# Design review: a minibinder for a bacterial nucleotidyltransferase substrate binding protein

The binder covers a mostly helical surface of a bacterial nucleotidyltransferase substrate binding protein (TIGR01987 family). That surface includes a patch rich in lysine and arginine, a helix mixing acidic and hydrophobic side chains, and an aromatic loop. The 71-residue minibinder meets it with two helices and the acidic loop between them. All structures and binding outcomes here come from computation, and none has been measured.

Target sequence: MKDLRLILWEIDKHLQRLLYAKEKIESWGELSPDFLKDNEKVETIDSFVLRFSKMQDSMGEKLFPQTLSSLGEEVRNKPFIDILNRLEQLELLDAKEWKKLRELRNLLTHTYPWEEEELIDNLREALKASERLKEIYEKFKEYLAKRGLPER

Starting binder: MENLTRNERIFIILEKSWKALWQIAMKLTDIVDDDDDDDDEENREIWFIVLKLLSIKADIQRLMRKIVKQQ

Modelled complex:
């Protein structure tokens, strides 16, 4: 379970930087398309989106299968949807909610710059969703900790 | 399209760069984040490069918007 320790450490880093960028964005006041004309604000928004994406990637690609593997379940060659459904059965997440998080991540990374209102609307949703992402992650950490994982 | 306007040629290059810079930033971030030594000077230098790439990406994004809105 040393791999699990490194996975959690990685995701903790993503979360720390995600929240830092989120707090900066929230300090600017009400979200506005005018923020997209300010390069420093765009850089901060891109940093948030990058960490929003990376945290989800690390959770889905590493934490989710490793959580099941740590319980003795076979995860190699298992389709991601089966991993997700199993975690939902364990009450660690809501599969629909996870899919919406991934969709929002995709919207943020593929919206063209001239679609300013859509980008800002998606960013507003992503700022809210980042709290849910944090809560899901903390639930995984609590679940593992109650089972003595990761091992000391 | 045998003859593209100057703005169309510029936009095509900018769009490719805009997408590529995002992917490069994502890949460099993976490499830095896979290393468990946050105090490593090299990792800090690589992370600084990622921030510079995002700054350039923001410049490109602004110019792309300007070109599209002028048409």
């Amino acid at each position: 379970m040393k791999d699990l320790r490194l996975i959690l450490w990685e995701i903790d880093k993503h979360l720390q930087r995600l929240l830092y960028a989120k707090e900066k964005i929230e300090s600017w006041g009400e979200l506005s398309p005018d923020f997209l004309k300010d390069n420093e604000k765009v850089e901060t928004i891109d940093s948030f989106v990058l960490r929003f994406s990376k945290m989800q990637d690390s959770m889905g690609e590493k934490l989710f299968p490793q959580t099941l593997s740590s319980l003795g379940e076979e995860v190699r060659n298992k389709p991601f949807i089966d991993i997700l459904n199993r975690l939902e059965q364990l009450e660690l997440l809501d599969a629909k909610e996870w899919k919406k998080l991934r969709e929002l991540r995709n919207l943020l990374t593929h919206t063209y710059p001239w679609e300013e209102e859509e980008l800002i609307d998606n960013l507003r949703e992503a700022l809210k969703a980042s709290e849910r992402l944090k809560e899901i992650y903390e639930k995984f950490k609590e679940y593992l900790a109650k089972r003595g994982l990761p091992e000391r | 399209m045998e003859n593209l306007t100057r703005n169309e040629r510029i936009f095509i290059i900018l769009e490719k760069s805009w997408k590529a810079l995002w992917q490069i930033a994502m890949k460099l971030t993976d490499i830095v984040d896979d290393d468990d030594d946050d105090d490593d000077e090299e990792n800090r230098e690589i992370w600084f490069i990622v921030l510079k790439l995002l700054s350039i990406k923001a410049d490109i994004q602004r110019l792309m918007r300007k070109i599209v809105k002028q048409q």

Each design makes swaps in the incumbent, the best binder so far, and is compared with it. Residues belong to the binder unless marked as the target's.

## D36E+Q61A+R62K

For D36E+Q61A+R62K, the predicted outcome is a gain of affinity. In the loop, E36 keeps contact with target L6 but leaves target W9. On helix 2, A61 rests against target P113 as the glutamine does, and K62, like the arginine, only grazes target K37 and N39. These contacts do not explain the gain. This design becomes the incumbent.

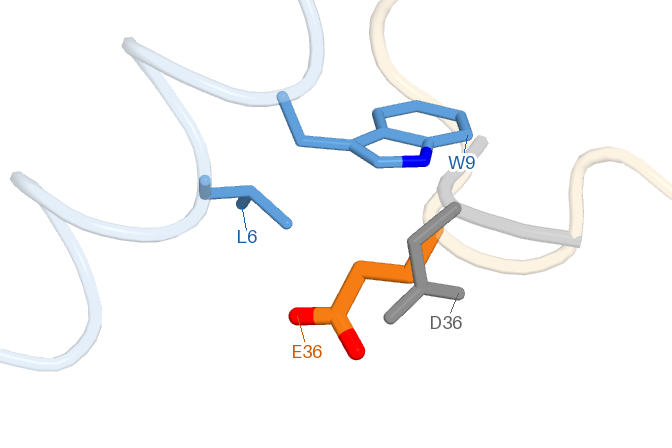
D36E beside target L6 and W9, with the old side chain gray, the new one orange and target residues blue. Dashes in these pictures mark polar contacts in a single prediction; a bond that most other predictions lack is treated as absent in the text.

## M26K+D33E+E36D

If M26K+D33E+E36D is made, binding is expected to be poorer. On helix 1, position 26 loses its backbone hydrogen bond to target K54, whose charge may repel the new lysine. E33 keeps the salt bridges to target K13 and R51, but loses the hydrogen bond to target H14 and meets the acidic target E10. Position 36 still touches target L6. No swap can be singled out, and the incumbent stays.

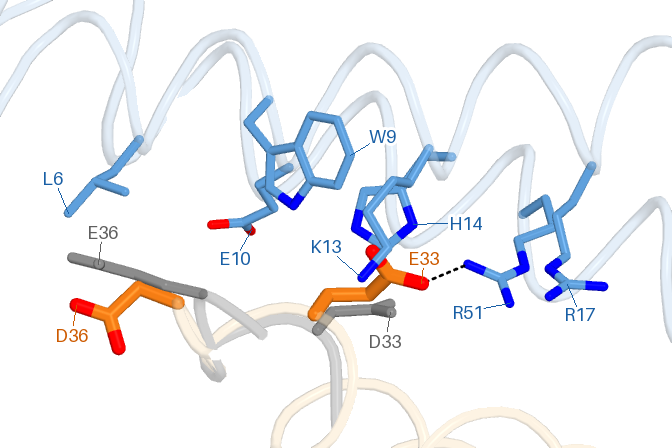
D33E and E36D with target L6, E10, K13, H14 and R51.

## E15L

Honestly, the E15L mutant looks like an improvement in predicted binding. On helix 1, glutamate both lies against target Y112 and hydrogen-bonds to it, while leucine keeps only the packing. A nonpolar side chain probably suits the ring better, since it avoids the cost of stripping water from a charge. L15 is carried forward.

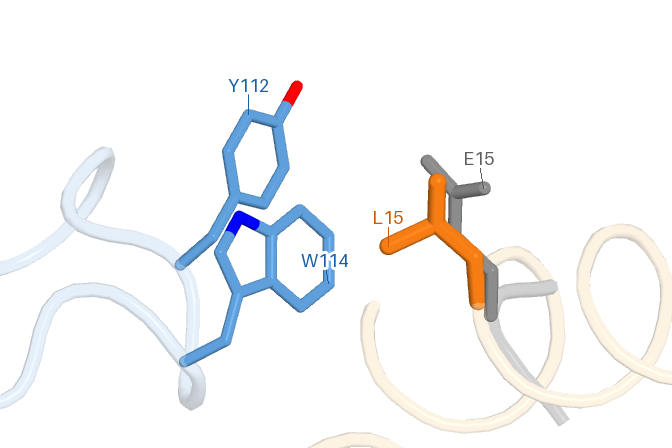
E15L beside target Y112 and W114.

## W22F+T29Y+R65I

For W22F+T29Y+R65I, the prediction is a large loss of affinity. The mutant cannot be placed reliably, so only the old contacts offer clues. W22 covers target D46, V49 and L50, and T29 also touches that leucine. R65 forms a salt bridge with target E116 and hydrogen-bonds to the backbone of target L36 and P113, which an isoleucine side chain cannot do. Both helices may lose support at once, and the swaps are dropped.

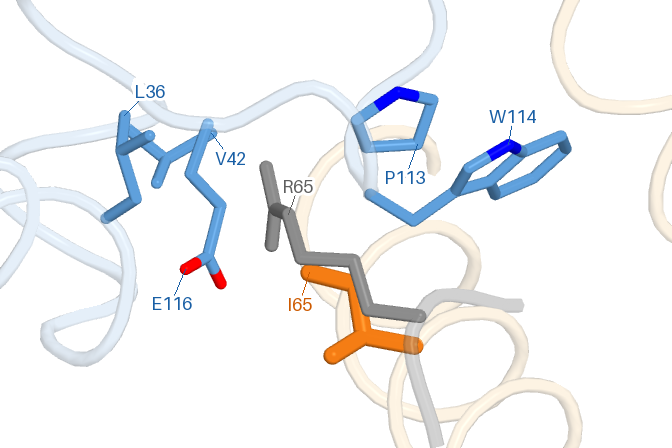
R65I among target L36, P113, W114 and E116.

## F11R+D38M+A58E

With F11R+D38M+A58E, binding is predicted to be poorer. F11 lies against target W114, while D38 touches target W9 and pairs with target K13; neither replacement holds a lasting contact. E58 keeps the alanine's contact with target V42 but not target N39, and the salt bridge from K57 to target D46 disappears. Any of these losses could contribute. The incumbent stands.

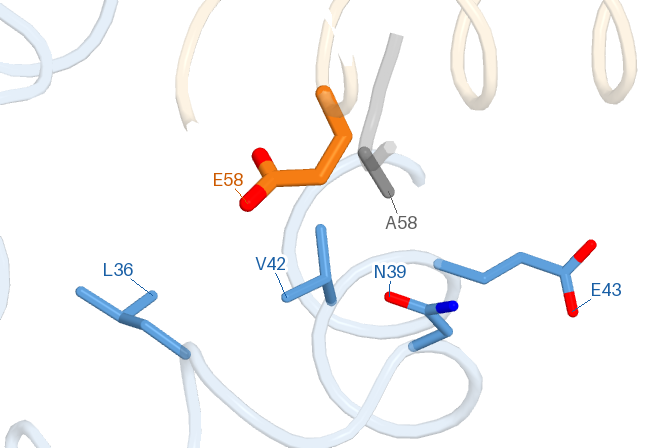
A58E with target L36, N39, V42 and E43.

## S17T+D33A+K57R+D59S

The S17T+D33A+K57R+D59S mutant looks like a step forward in modelled affinity. A33 gives up salt bridges to target K13 and R51 and sits against target E10, where removing an acid may ease repulsion. R57 preserves the salt bridge to target D46, S59 preserves the hydrogen bond to target N39, and position 17 stays off the interface.

Elsewhere, W47 gains contact with target R17, L54 with target S47, and K62 with the backbone of target K37. The credit cannot be divided, and all four swaps enter the incumbent.

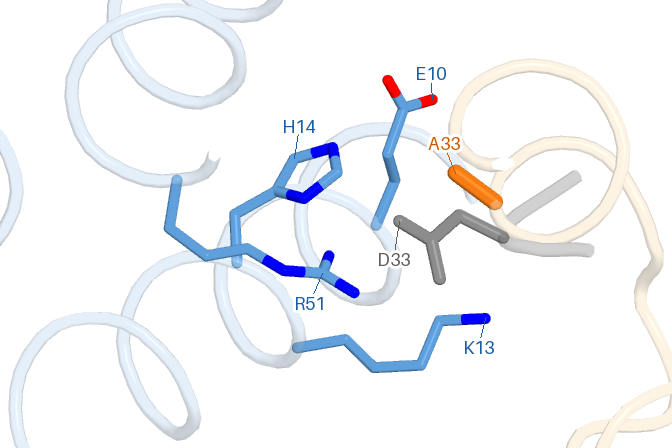
D33A with target E10, K13, H14 and R51.

## L15I

For L15I, the predicted outcome is essentially unchanged affinity. Leucine rests on target Y112, whereas isoleucine, branched nearer the backbone, only brushes target Y112 and W114. A new hydrogen bond from K19 to target Y112 may offset the looser fit. L15 stays.

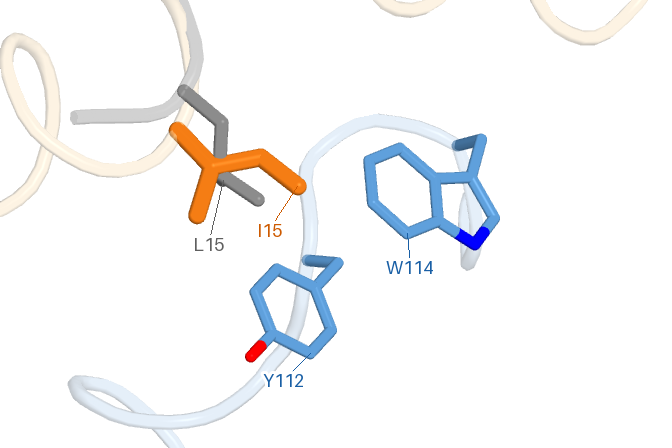
L15I beside target Y112 and W114.

## L54E

If L54E is made, binding is expected to be far poorer. On helix 2, leucine lies against target D46 and S47. Glutamate hydrogen-bonds to that serine but loses contact with the aspartate, and K62 loses its bond to target K37. The likely cost is replacing hydrophobic packing with a partly buried charge, here next to another acid. L54 is retained.

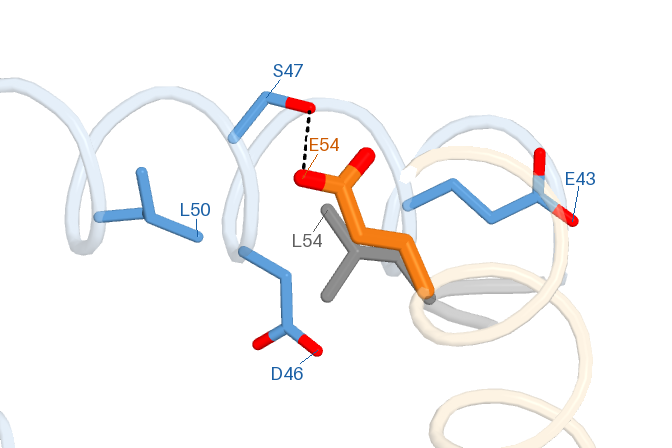
L54E among target E43, D46, S47 and L50.

## E36K

Honestly, the E36K mutant looks like a wash in the prediction. Either side chain touches target L6, suggesting that charge at this loop position matters little in this arrangement. The incumbent keeps E36.

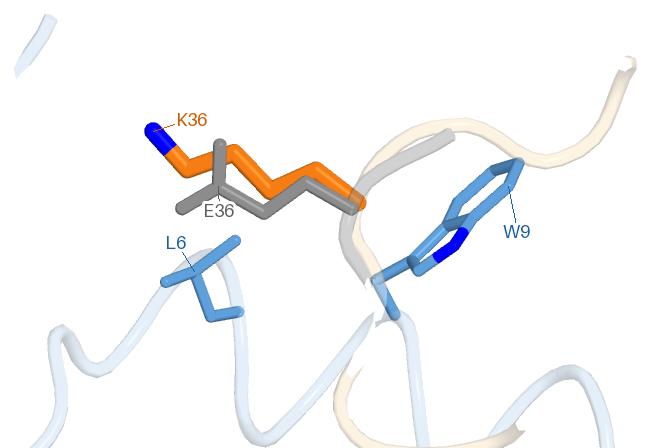
E36K beside target L6 and W9.

## T29I+D34R+S59L

For T29I+D34R+S59L, computed affinity is about the same. I29 keeps contact with target L50 but leaves target K54. R34 forfeits salt bridges to target K2 and K62, and exchanges a like-charged neighbour, target E10, for another, target K62. L59 loses the hydrogen bond to target N39, while S55 gains one to target E43. The contacts do not fully explain why so little changes, and the swaps are not kept.

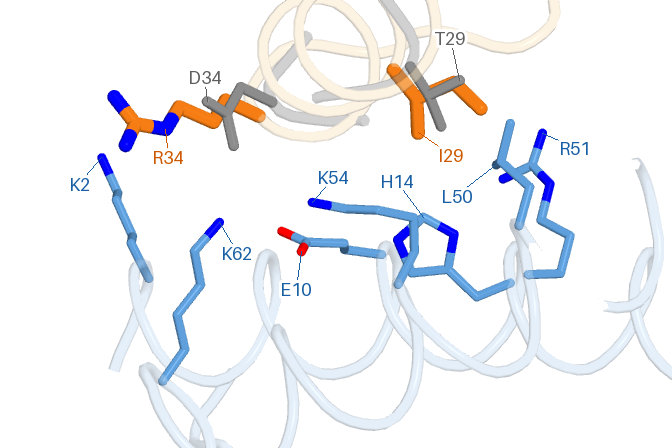
T29I and D34R with target K2, E10, L50, K54 and K62.

## E36Y+A58G+K62L

If E36Y+A58G+K62L is made, predicted binding is poorer. Y36 still touches target L6. G58 lacks the methyl group that fits against target N39 and V42, and glycine may also loosen helix 2. L62 contacts target K37 and N39 but loses the lysine's hydrogen bond to the target backbone. The helix swaps are plausible causes, though neither is isolated. The incumbent remains.

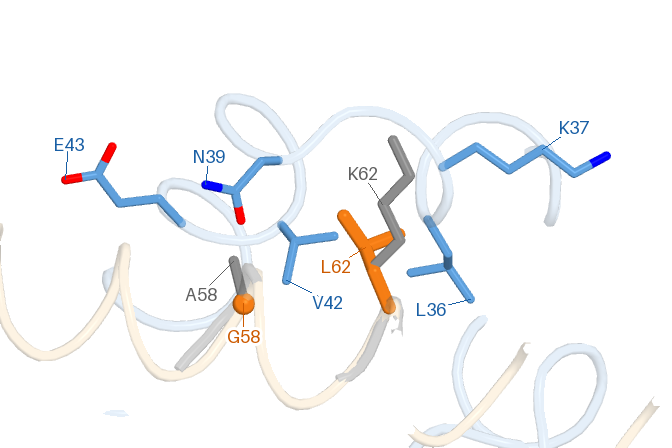
K62L and A58G with target K37, N39 and V42.

## W22Y+D30E+L54I+S55N

The W22Y+D30E+L54I+S55N mutant looks like a long step backward in predicted binding. No trustworthy bound structure emerges. In the incumbent, W22 and L54 both contact target D46 and its neighbours, D30 pairs with target K54, and S55 skims target E43. Each swap is chemically mild, so size and shape may matter closely here. None is adopted.

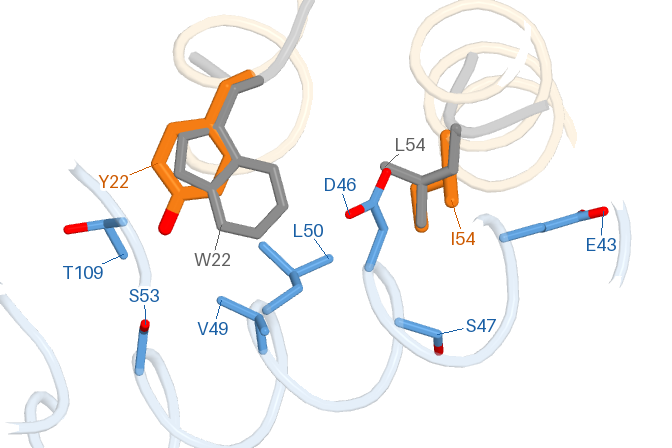
W22Y and L54I with target D46, S47, V49, L50 and T109.

## W22I+L54R+A61M

For W22I+L54R+A61M, the predicted outcome is a large loss of affinity. The mutant's placement is too uncertain to give contacts. Isoleucine lacks the broad ring that spans target D46, V49, L50 and T109. Arginine puts bulk and charge where leucine meets target D46 and S47, and methionine needs more room than alanine beside target P113. Disrupted packing is a reasonable guess, and the incumbent holds.

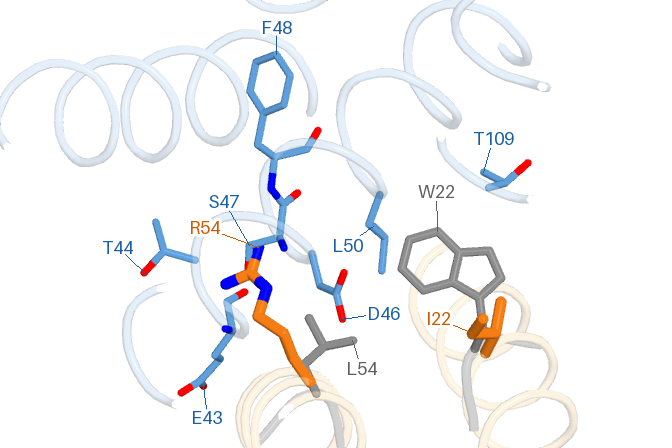
L54R and W22I, laid onto the earlier design's pose, with target D46, S47, L50 and T109.

## A33H

If A33H is made, binding is expected to be comparable. Histidine keeps contact with target E10, reaches target K13 and H14, and adds a hydrogen bond to target R51 and a backbone one to target K2. Meanwhile D34 loses its salt bridge to target K62, which may cancel the benefit. A33 stays.

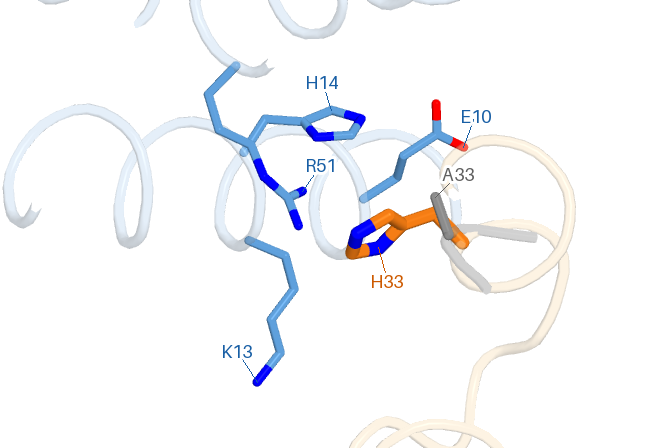
A33H with target E10, K13, H14 and R51.

## D30W+D38L+L54K

Honestly, the D30W+D38L+L54K mutant looks like a major setback in modelled binding. It has no dependable bound arrangement. The swaps remove the acids that pair with target K54 and K13, and place a charge at binder position 54. Lost attraction and lost hydrophobic packing could both contribute. The incumbent is unchanged.

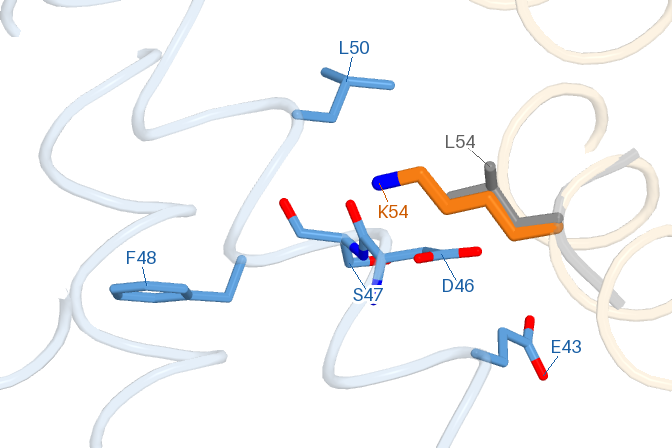
L54K, laid onto the earlier design's pose, with target E43, D46, S47 and L50.

## M26E+D35N+I60A

For M26E+D35N+I60A, the predicted outcome is a gain of affinity. Like methionine, E26 lies against target K54, and its negative charge may suit that lysine, although no salt bridge appears. N35 only grazes target W9, and position 60 has no lasting target contact before or after.

In the loop, E36 leaves target L6, touches target K13 and forms salt bridges with target R17 and R51, while D38 leaves target W9. The gain may therefore be partly indirect. All three swaps are carried forward.

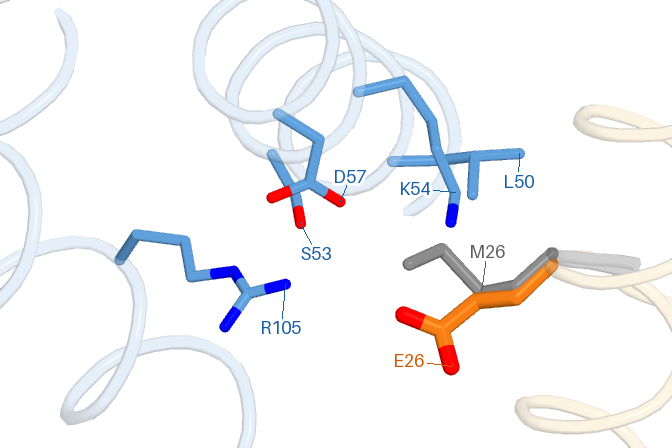
M26E with target L50, S53, K54, D57 and R105.

## The resulting binder

The best design overall is E15L+S17T+M26E+D33A+D35N+D36E+K57R+D59S+I60A+Q61A+R62K. It is predicted to bind far better than the starting binder, with a confidently modelled interface.

Final sequence: MENLTRNERIFIILLKTWKALWQIAEKLTDIVADNEDDDDEENREIWFIVLKLLSIRASAAKLMRKIVKQQ

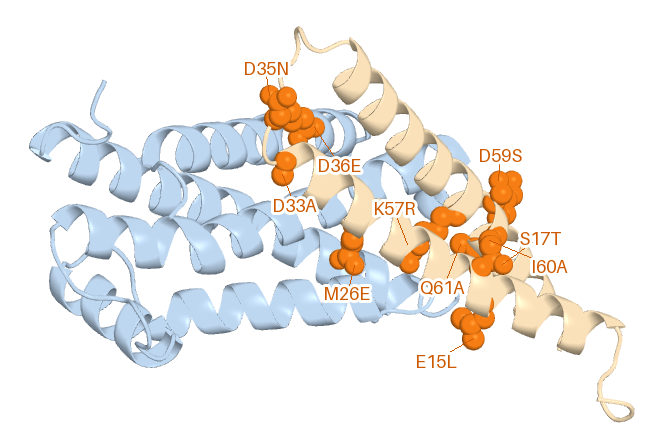
The whole final complex, with the target pale blue, the binder pale orange and side chains that differ from the start as orange spheres.

## What this target wants

The predictions favor a hydrophobic centre, with W22 and L54 covering target D46, S47, V49 and L50. The evidence for L54 includes a single swap, whereas W22 is only ever changed alongside other residues. At the target's aromatic loop, they favor leucine or isoleucine at binder position 15, near target Y112. The best design also keeps F11 on target W114 and a small A58 against target V42.

Around this centre, the favored binder matches charges: D30, E36 and D38 face the target's basic residues, while R57 and R65 pair with target D46 and E116. Position 33 does about as well with alanine as with histidine, so extra polar contacts need not improve predicted affinity.

The predictions argue most clearly against a charge at binder position 54, particularly glutamate. More tentatively, because the swaps come in groups, they discourage shrinking W22, placing lysine at 26, and replacing F11, D30, D38, A58 or R65.